The target was a cupin from Actinomycetes, a member of a protein family known for its small β-barrel fold. Its sequence was: MATTPAIPADSIRVGDSRTLRFEGAPHGSNVSFFLVTSGPGQGPGLHRHPYDETWTILEGEATIVVGEDSFVARAGDTAVAPADAWHRFTNTGTGTLRIVCIHASPVMIQEFAEQS

The site lay across several loops, and the starting binder was an antibody Fv: VH: EVKLHQSGAELVNPGASVKISCKAPGYDLTYVFLEWVKQRPGHGLEWIGEIVPGFGKANYNEKFKDKATFTADTSSNTAYMQLSSLTSDDSAVYYCAKYPFDYWGQGTTVTVSS VL: DIELTQSPSSMYASLGERVTITCKASQDVFELFNWFQQKPGKSPKTLIYHADKLEDGVPSRFSGSGSGQDYSLIISSLEFEDMGIYYCLQGWDLPYTFGGGTKLELK

In silico complex, binder last:
């Protein structure tokens, strides 16, 4: 069987940022992810997916909200937002947050609670 | 702008099934949360459930899990709700709507004959 | 299930009057809350979403407010075309639930 070459990080970079966006469908993968790099105070607003999302913190710390629960996650920690649960995270540390956000779907589907 | 169009009224016998369609010309339903709602005279509005057509996952109100089945055909941009084993309690107007319920279909009246 | 208690169930009001309809949720619904108007024979028409956001094309005399468990729909100056039935909805937790409705009639 033929091997699939590695996908270069630059080919999935979001704009000029260090954040990467991988969508699985074009590559035959059943998952998608963001590898987010963000500064203090940054993070997505409240949103939901029809699938679960798993976070793994690589560097820094984040305050994560899932439904009515709020908690802090730090490097090495893993957390899950179940399907349909409203969630968000914010870099509440003083340095860089690096966090992998794994979507259990080959296509990213998001509905945000607030208009733009 | 989303405009939802539903199939027409149904007059059906008890015990039969009916399939209601919902489509949005000019707006892709594939990755939206599409909601189904029941309205009976004097009983207000009840949420039946939802589907994301292109993902295929449905969430059902427990009250309706044995009554309603959601499907979708993304190639025709059409979602469907099938109601089975119809009784007089199923006589109602049925709506599709897009989350956050900002756009509604015109409704489909189902009448189960006695 | 989250219960929505909508008040009043019916009311009479005069043209030009300020009308307030309330809805109380059995738990916090985090402003994921909608208001609809329904006229006889018609589908519901969305007035307010996300507690206080006015839907495009809805007259500015309509407004929404609230947080936590307590939400209100306000018509600042009633017009003849505002007669109908009003419903609230919480869109926070499954199953989504509606209030029992408020029938608004001209005095």
């Amino acid at each position: 069987m033929a091997t699939t070459p590695a996908i270069p990080a630059d080919s999935i970079r979001v704009g000029d940022s260090r954040t990467l966006r991988f969508e699985g469908a074009p590559h035959g993968s059943n998952v998608s992810f963001f590898l987010v790099t963000s500064g203090p105070g940054q993070g997505p607003g409240l949103h939901r997916h029809p699938y679960d999302e798993t976070w793994t913190i690589l560097e820094g710390e984040a305050t994560i909200v899932v439904g009515e629960d709020s908690f802090v996650a730090r490097a090495g920690d893993t957390a899950v937002a179940p399907a349909d649960a409203w969630h968000r995270f914010t870099n509440t540390g003083t340095g860089t947050l690096r966090i992998v956000c794994i979507h259990a779907s080959p296509v990213m589907i998001q509905e945000f609670a607030e208009q733009s | 702008e989303v405009k939802l169009h539903q199939s027409g009224a149904e007059l059906v016998n008890p015990g039969a099934s009916v399939k209601i369609s919902c489509k949005a010309p000019g707006y892709d339903l594939t990755y939206v949360f599409l909601e189904w709602v029941k309205q009976r005279p004097g009983h207000g509005l009840e949420w039946i459930g939802e589907i994301v057509p292109g993902f295929g996952k449905a969430n059902y109100n427990e009250k309706f899990k044995d009554k309603a089945t959601f499907t979708a055909d993304t190639s025709s941009n059409t979602a469907y709700m099938q109601l089975s084993s119809l009784t007089s309690d199923d006589s109602a107007v049925y709506y599709c709507a897009k989350y956050p319920f900002d756009y509604w279909g015109q409704g489909t009246t189902v009448t189960v004959s006695s | 299930d989250i219960e929505l208690t909508q008040s009043p169930s019916s009311m009479y009001a005069s043209l030009g009057e300020r009308v307030t309809i309330t809805c109380k949720a059995s738990q916090d619904v985090f402003e994921l809350f909608n208001w609809f108007q329904q006229k006889p024979g018609k589908s519901p028409k969305t007035l307010i979403y996300h507690a206080d956001k006015l839907e495009d094309g809805v007259p500015s005399r309509f407004s929404g407010s609230g947080s936590g468990q307590d939400y209100s729909l306000i018509i600042s100056s009633l017009e003849f075309e505002d007669m109908g039935i009003y419903y609230c909805l919480q869109g926070w937790d499954l199953p989504y639930t509606f209030g029992g409705g408020t029938k608004l009639e001209l005095k």

Binder residues are prefixed HC or LC, for heavy or light chain, and target residues carry no prefix; numbering is sequential along each chain. All structures and outcomes came from computational prediction and may not reflect real binding.

Initially, HC Y31, HC F33, HC V52 and HC F55 covered a largely nonpolar patch around P50, V107 and I109. HC E50 formed a salt bridge with R48, as did HC K57 with D84, while the light chain reached E68, W86 and A113.

The first variant combined HC Y31M and HC K57G, and its computed binding fell far below that of the starting design. HC Y31 had rested on V107 and I109, while HC K57 had bound both D84 and the backbone of P50. Glycine could replace neither lysine interaction, but without a reliable pose the loss could not be assigned to either swap.

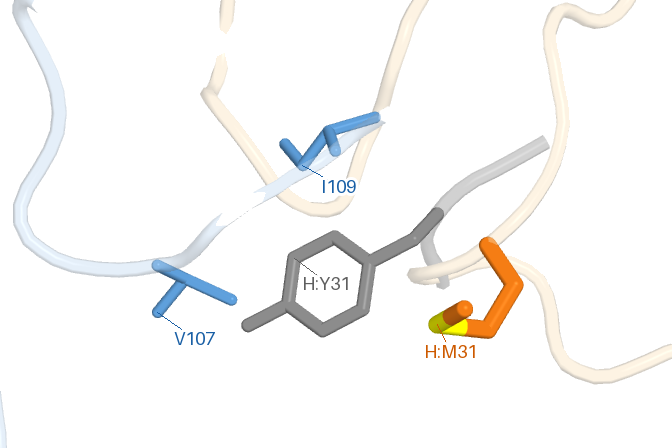
HC Y31M overlaid on the earlier pose near V107 and I109, with the old side chain gray, the new one orange and target residues blue. Throughout, dashed lines are the polar contacts of just the one model drawn; the text follows the consensus of the predictions, so the two can differ.

HC Y31D with LC G91T was expected to weaken binding greatly. No dependable pose emerged. Aspartate may have suited the nonpolar V107 and I109 poorly, or threonine may have crowded W86, which LC G91 had only grazed.

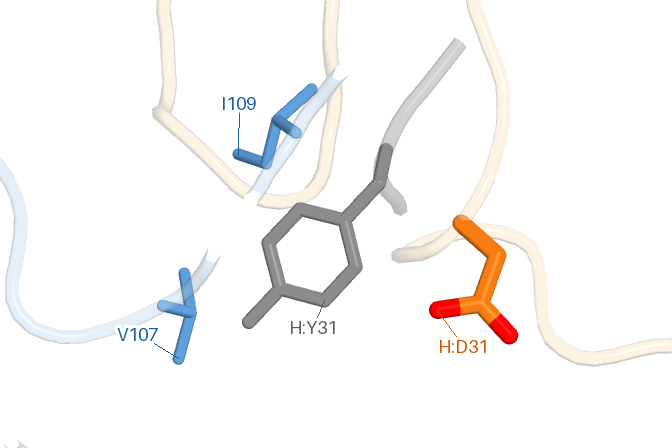
HC Y31D beside V107 and I109.

Against the target, the variant carrying HC F33L and HC F55Y was predicted to perform far worse than the running best. HC F33 had lain against R48, H49, P50 and E111, and HC F55 against P50, Y51, S105 and I109. Both rings flanking P50 changed together, and the model could not place the binder with confidence.

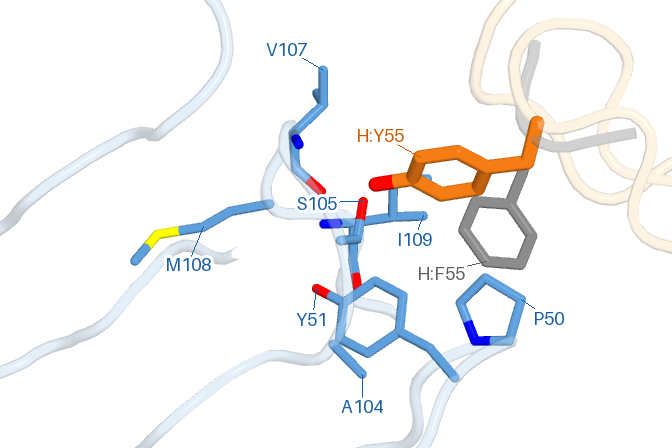
HC F55Y overlaid on the earlier pose near P50, Y51, S105 and I109.

Introducing HC E50G and LC Q27D left predicted affinity about unchanged. Glycine gave up the salt bridge to R48 but also removed a negative charge near D84, effects that may have offset each other. The aspartate replaced a hydrogen bond to E68 with a like-charge approach, at no evident net cost.

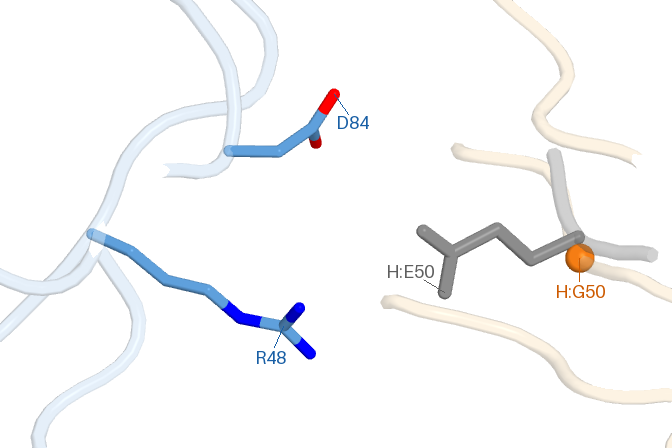
HC E50G beside R48 and D84.

With HC P100K and LC Y96F swapped in, the Fv became a much stronger binder in the model, and this variant became the running best. Where proline had only brushed E111, the longer lysine hydrogen-bonded to the backbone of Q115. LC F96 packed against R48 in place of the tyrosine's hydrogen bond. HC E35 also gained a salt bridge to R48, and the LC G91 backbone a hydrogen bond to W86, so the benefit may have been spread across the interface.

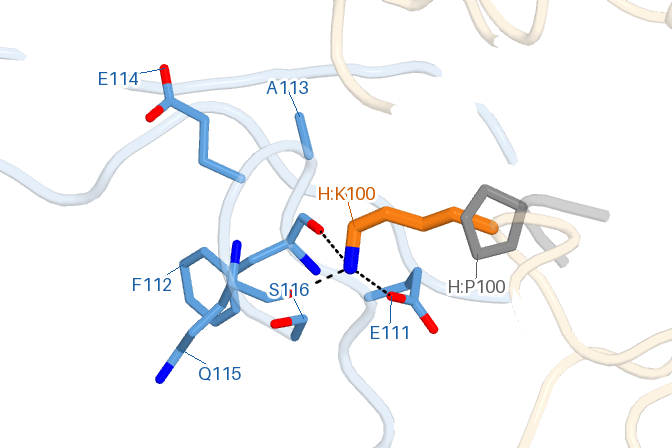
HC P100K beside the target stretch from E111 to S116.

Computed against this new running best, HC Y31R with the reversion HC K100P was negative for binding. Arginine reached E23 and the M108 backbone and still touched I109, but left V107 and approached the positive R21. The returning proline lost the bond to Q115, and the hydrogen bonds from LC G91 to W86 and LC Q27 to E68 also disappeared. This was consistent with a useful role for HC K100, without isolating it.

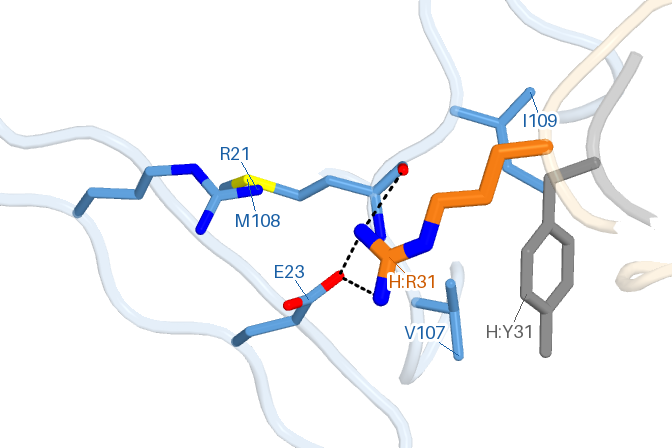
HC Y31R among R21, E23, V107, M108 and I109.

HC Y31L together with HC E50Y was expected to weaken binding. Leucine kept the packing on V107 and I109. Tyrosine abandoned R48 to lie against P50 and hydrogen-bond to D84, while HC K57 lost its salt bridge to that aspartate and HC Y99 its packing on W86. The bulky ring may have displaced a better partner for D84.

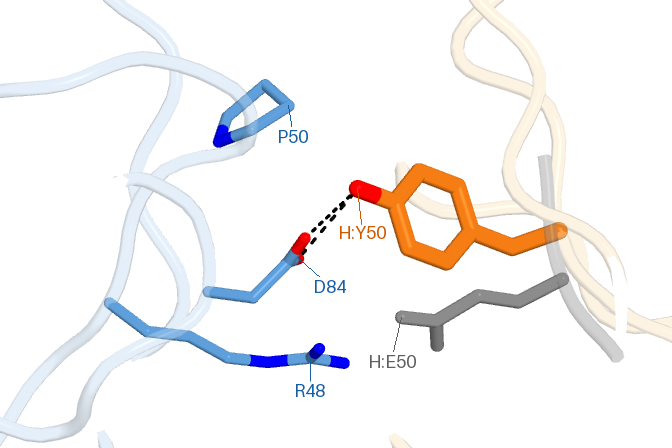
HC E50Y beside R48, P50 and D84.

The LC L94M variant performed better than the running best in the prediction and replaced it. Both side chains packed against D84, and the hydrogen bond from LC Q27 to E68 was lost, so the contacts did not explain the gain. Flexible methionine may simply have fitted more comfortably.

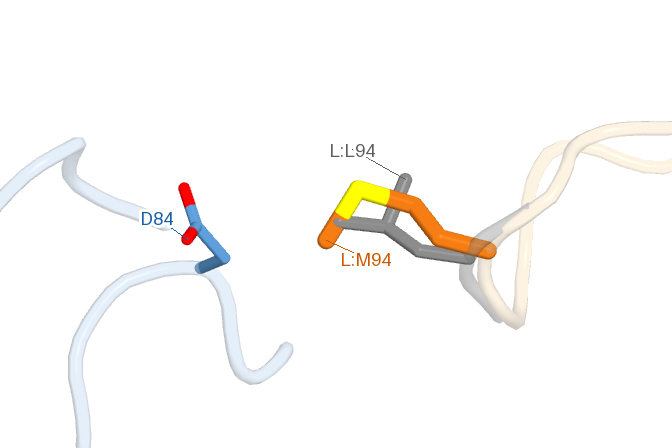
LC L94M beside D84.

Introducing HC Y31V and HC K57D sharply decreased predicted affinity and left no trustworthy pose. Valine offered less reach toward V107 and I109. Aspartate put a negative charge where lysine had paired with D84, making repulsion a plausible cause.

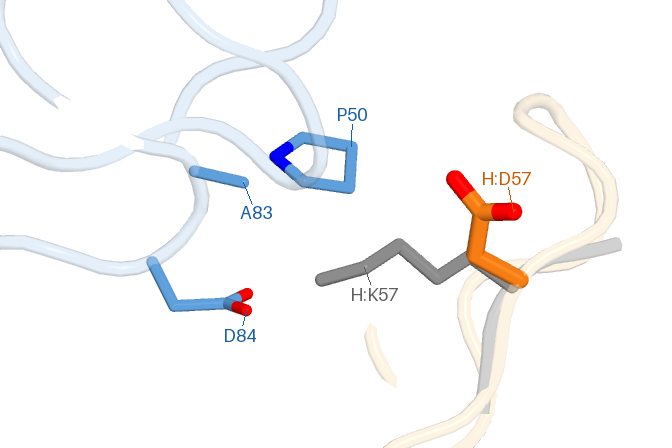
HC K57D overlaid on the earlier pose near P50, A83 and D84.

Swapping in HC V52Y and HC F55I produced a far weaker binder in the model. Both positions still touched P50, but HC Y52 lost I109, HC I55 lost Y51, and HC Y31 also came away from I109. Exchanging the large and small side chains apparently spoiled the fit to this patch.

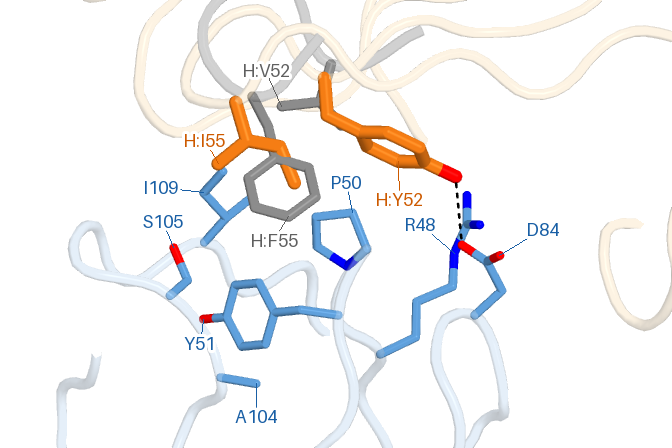
HC V52Y and HC F55I around P50, Y51 and I109.

The computed effect of HC K57L with LC F96E was negative for binding. Leucine preserved the packing on P50 but could neither bond to its backbone nor pair with D84. Glutamate, despite its complementary charge, made little contact with R48, against which the phenylalanine had packed.

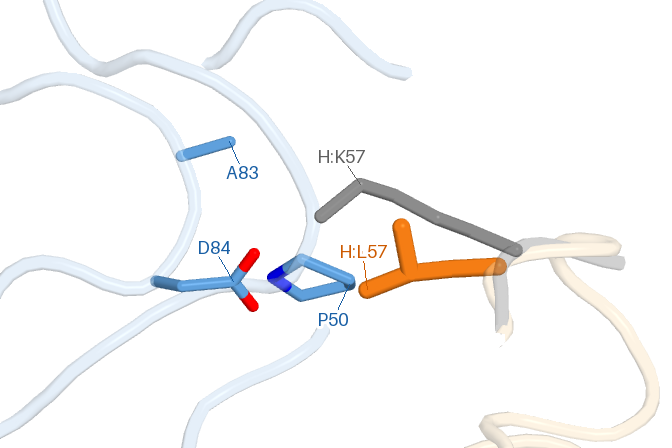
HC K57L beside P50, A83 and D84.

LC H50D alone was expected to weaken binding. Histidine had packed against A113 and E114, whereas the shorter aspartate only skimmed them and Q115, and was probably unwelcome near the acidic E114. HC K100 gained contact with A113 and HC F33 with I109, but losses included the HC E35 salt bridge to R48 and the LC G91 bond to W86.

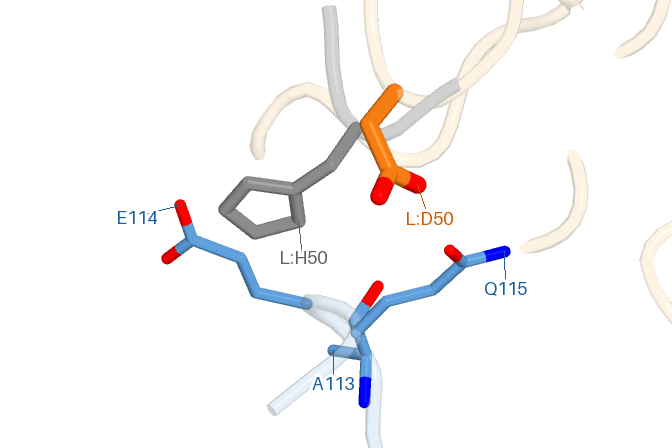
LC H50D beside A113, E114 and Q115.

The variant with HC Y99F and LC W92F was predicted to outperform the running best and took its place. HC Y99 had by then only grazed W86, and its replacement made no consistent contact. LC F92 kept G67 and traded the tryptophan's contacts with W86 for packing on E68, while LC L32 gained L46. The smaller ring may have let the light chain settle differently, although neither swap was tested alone.

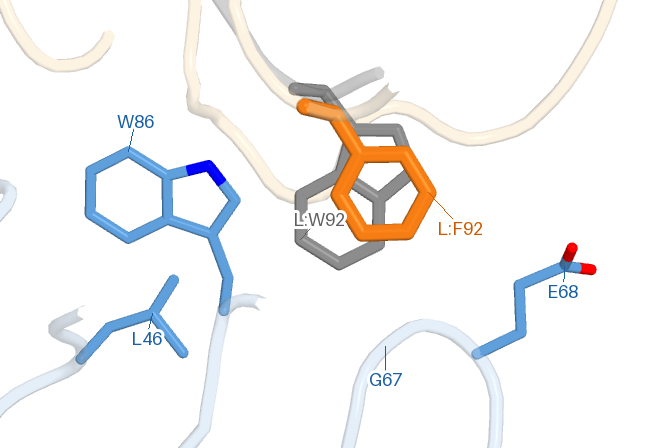
LC W92F among L46, G67, E68 and W86.

Introducing HC K98N and LC L32K decreased predicted affinity. The contacts hardly changed: the HC residue remained marginal to E111, and LC K32 met L46, W86 and A113 as leucine had. The cost may have come from placing a charge among these nonpolar residues.

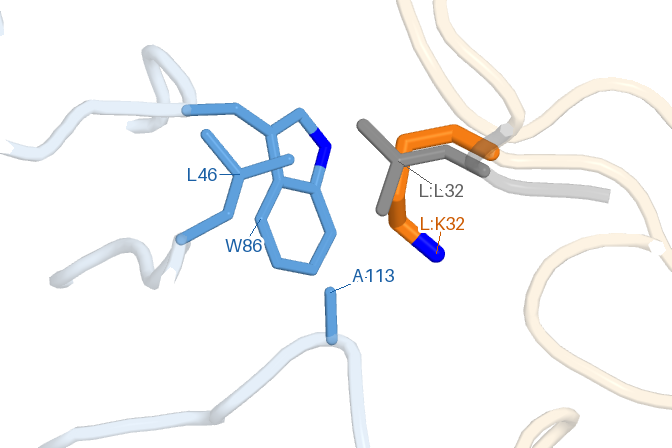
LC L32K among L46, W86 and A113.

With HC Y31M and HC N59S swapped in, modelled binding was much like that of the running best. Methionine retained V107 and I109, which suggested that HC K57G had been the more damaging swap in the first variant. Serine lost the asparagine's hydrogen bond to D84. Elsewhere, HC F33 gained I109 and Q110, HC F55 shifted from I109 to S105, and LC F96 left R48.

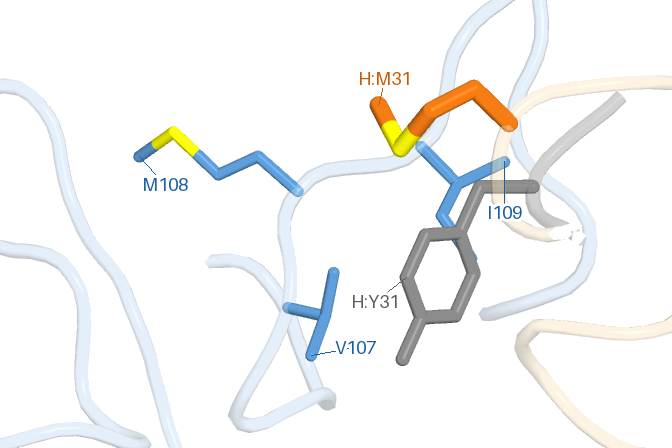
HC Y31M beside V107, M108 and I109.

Computed against the running best, HC E50G with HC F55H was strongly negative for binding. Glycine again gave up R48, and the more polar histidine held P50 but lost Y51 and I109. The pose shifted, separating HC V52 from I109, HC K57 from the P50 backbone and LC F96 from R48. Because HC E50G had been tolerated earlier, histidine was the likelier cause, though the background differed.

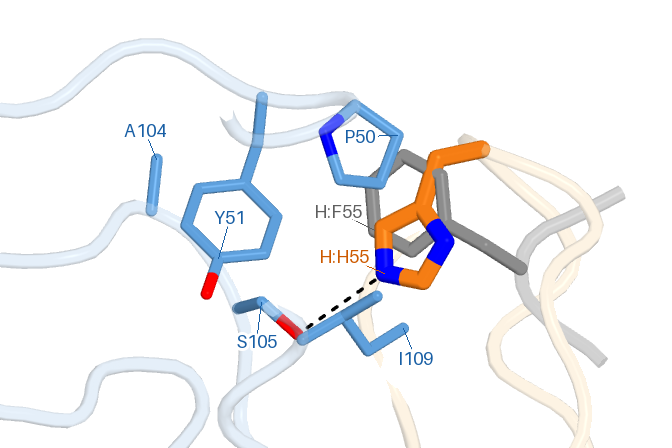
HC F55H near P50, Y51 and I109.

HC F33Y with HC F55V was expected to leave binding about as it was. Tyrosine kept the phenylalanine's packing and added hydrogen bonds to D84 and the H49 backbone. Valine touched only P50, and HC K57 lost its bond to that residue's backbone. The new hydroxyl may have compensated for these losses.

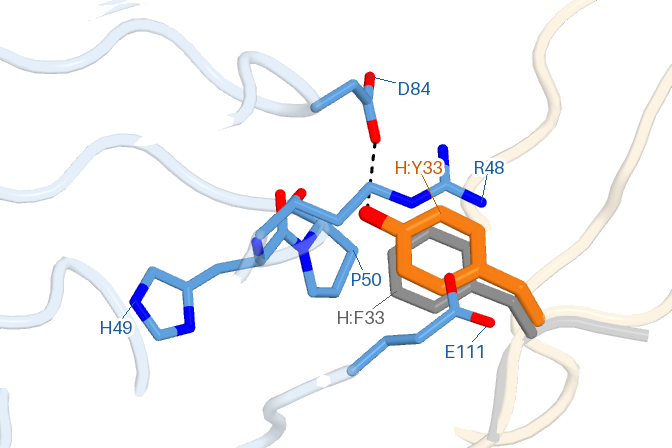
HC F33Y among R48, H49, P50, D84 and E111.

The best design overall carried HC Y99F, HC P100K, LC W92F, LC L94M and LC Y96F. It was predicted to bind far better than the start, with a confidently modelled interface in which HC K100 bonded to the backbones of F112 and E114. Its sequence was: VH: EVKLHQSGAELVNPGASVKISCKAPGYDLTYVFLEWVKQRPGHGLEWIGEIVPGFGKANYNEKFKDKATFTADTSSNTAYMQLSSLTSDDSAVYYCAKFKFDYWGQGTTVTVSS VL: DIELTQSPSSMYASLGERVTITCKASQDVFELFNWFQQKPGKSPKTLIYHADKLEDGVPSRFSGSGSGQDYSLIISSLEFEDMGIYYCLQGFDMPFTFGGGTKLELK

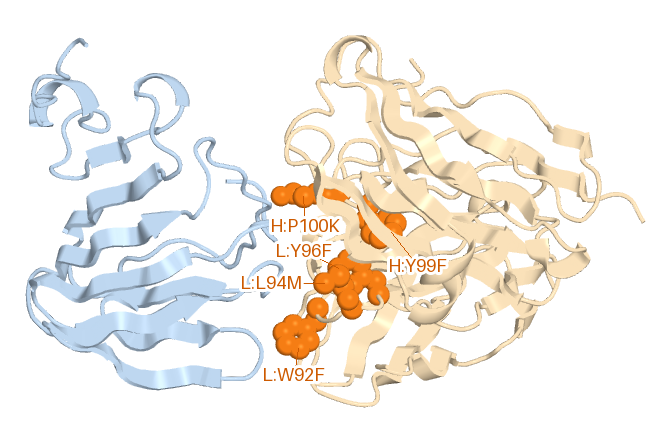
The final complex, with the target pale blue, the binder pale orange and side chains that differ from the start as orange spheres.

Taken together, the predictions favored nonpolar cover over P50, Y51, V107 and I109, supplied by an aromatic ring at HC 33, valine at HC 52 and phenylalanine at HC 55. Replacing that phenylalanine was tolerated only alongside HC F33Y, whereas HC 31 accepted methionine as well as tyrosine. The polar centre favored lysine at HC 57 for D84, with R48 met by the glutamates HC E35 and HC E50 and the ring of LC F96, although the HC E50 bridge appeared dispensable. The target's C-terminal stretch was best served by lysine at HC 100 and histidine at LC 50. The light chain otherwise favored leucine at LC 32 against L46 and W86, phenylalanine at LC 92 and methionine at LC 94. Because most swaps were paired, only the preferences at LC 50 and LC 94 were isolated. On this evidence, the changes to avoid were removing the positive charge facing D84, placing an acid beside E114, introducing charge against the nonpolar patches and adding bulk at HC 50 or HC 52.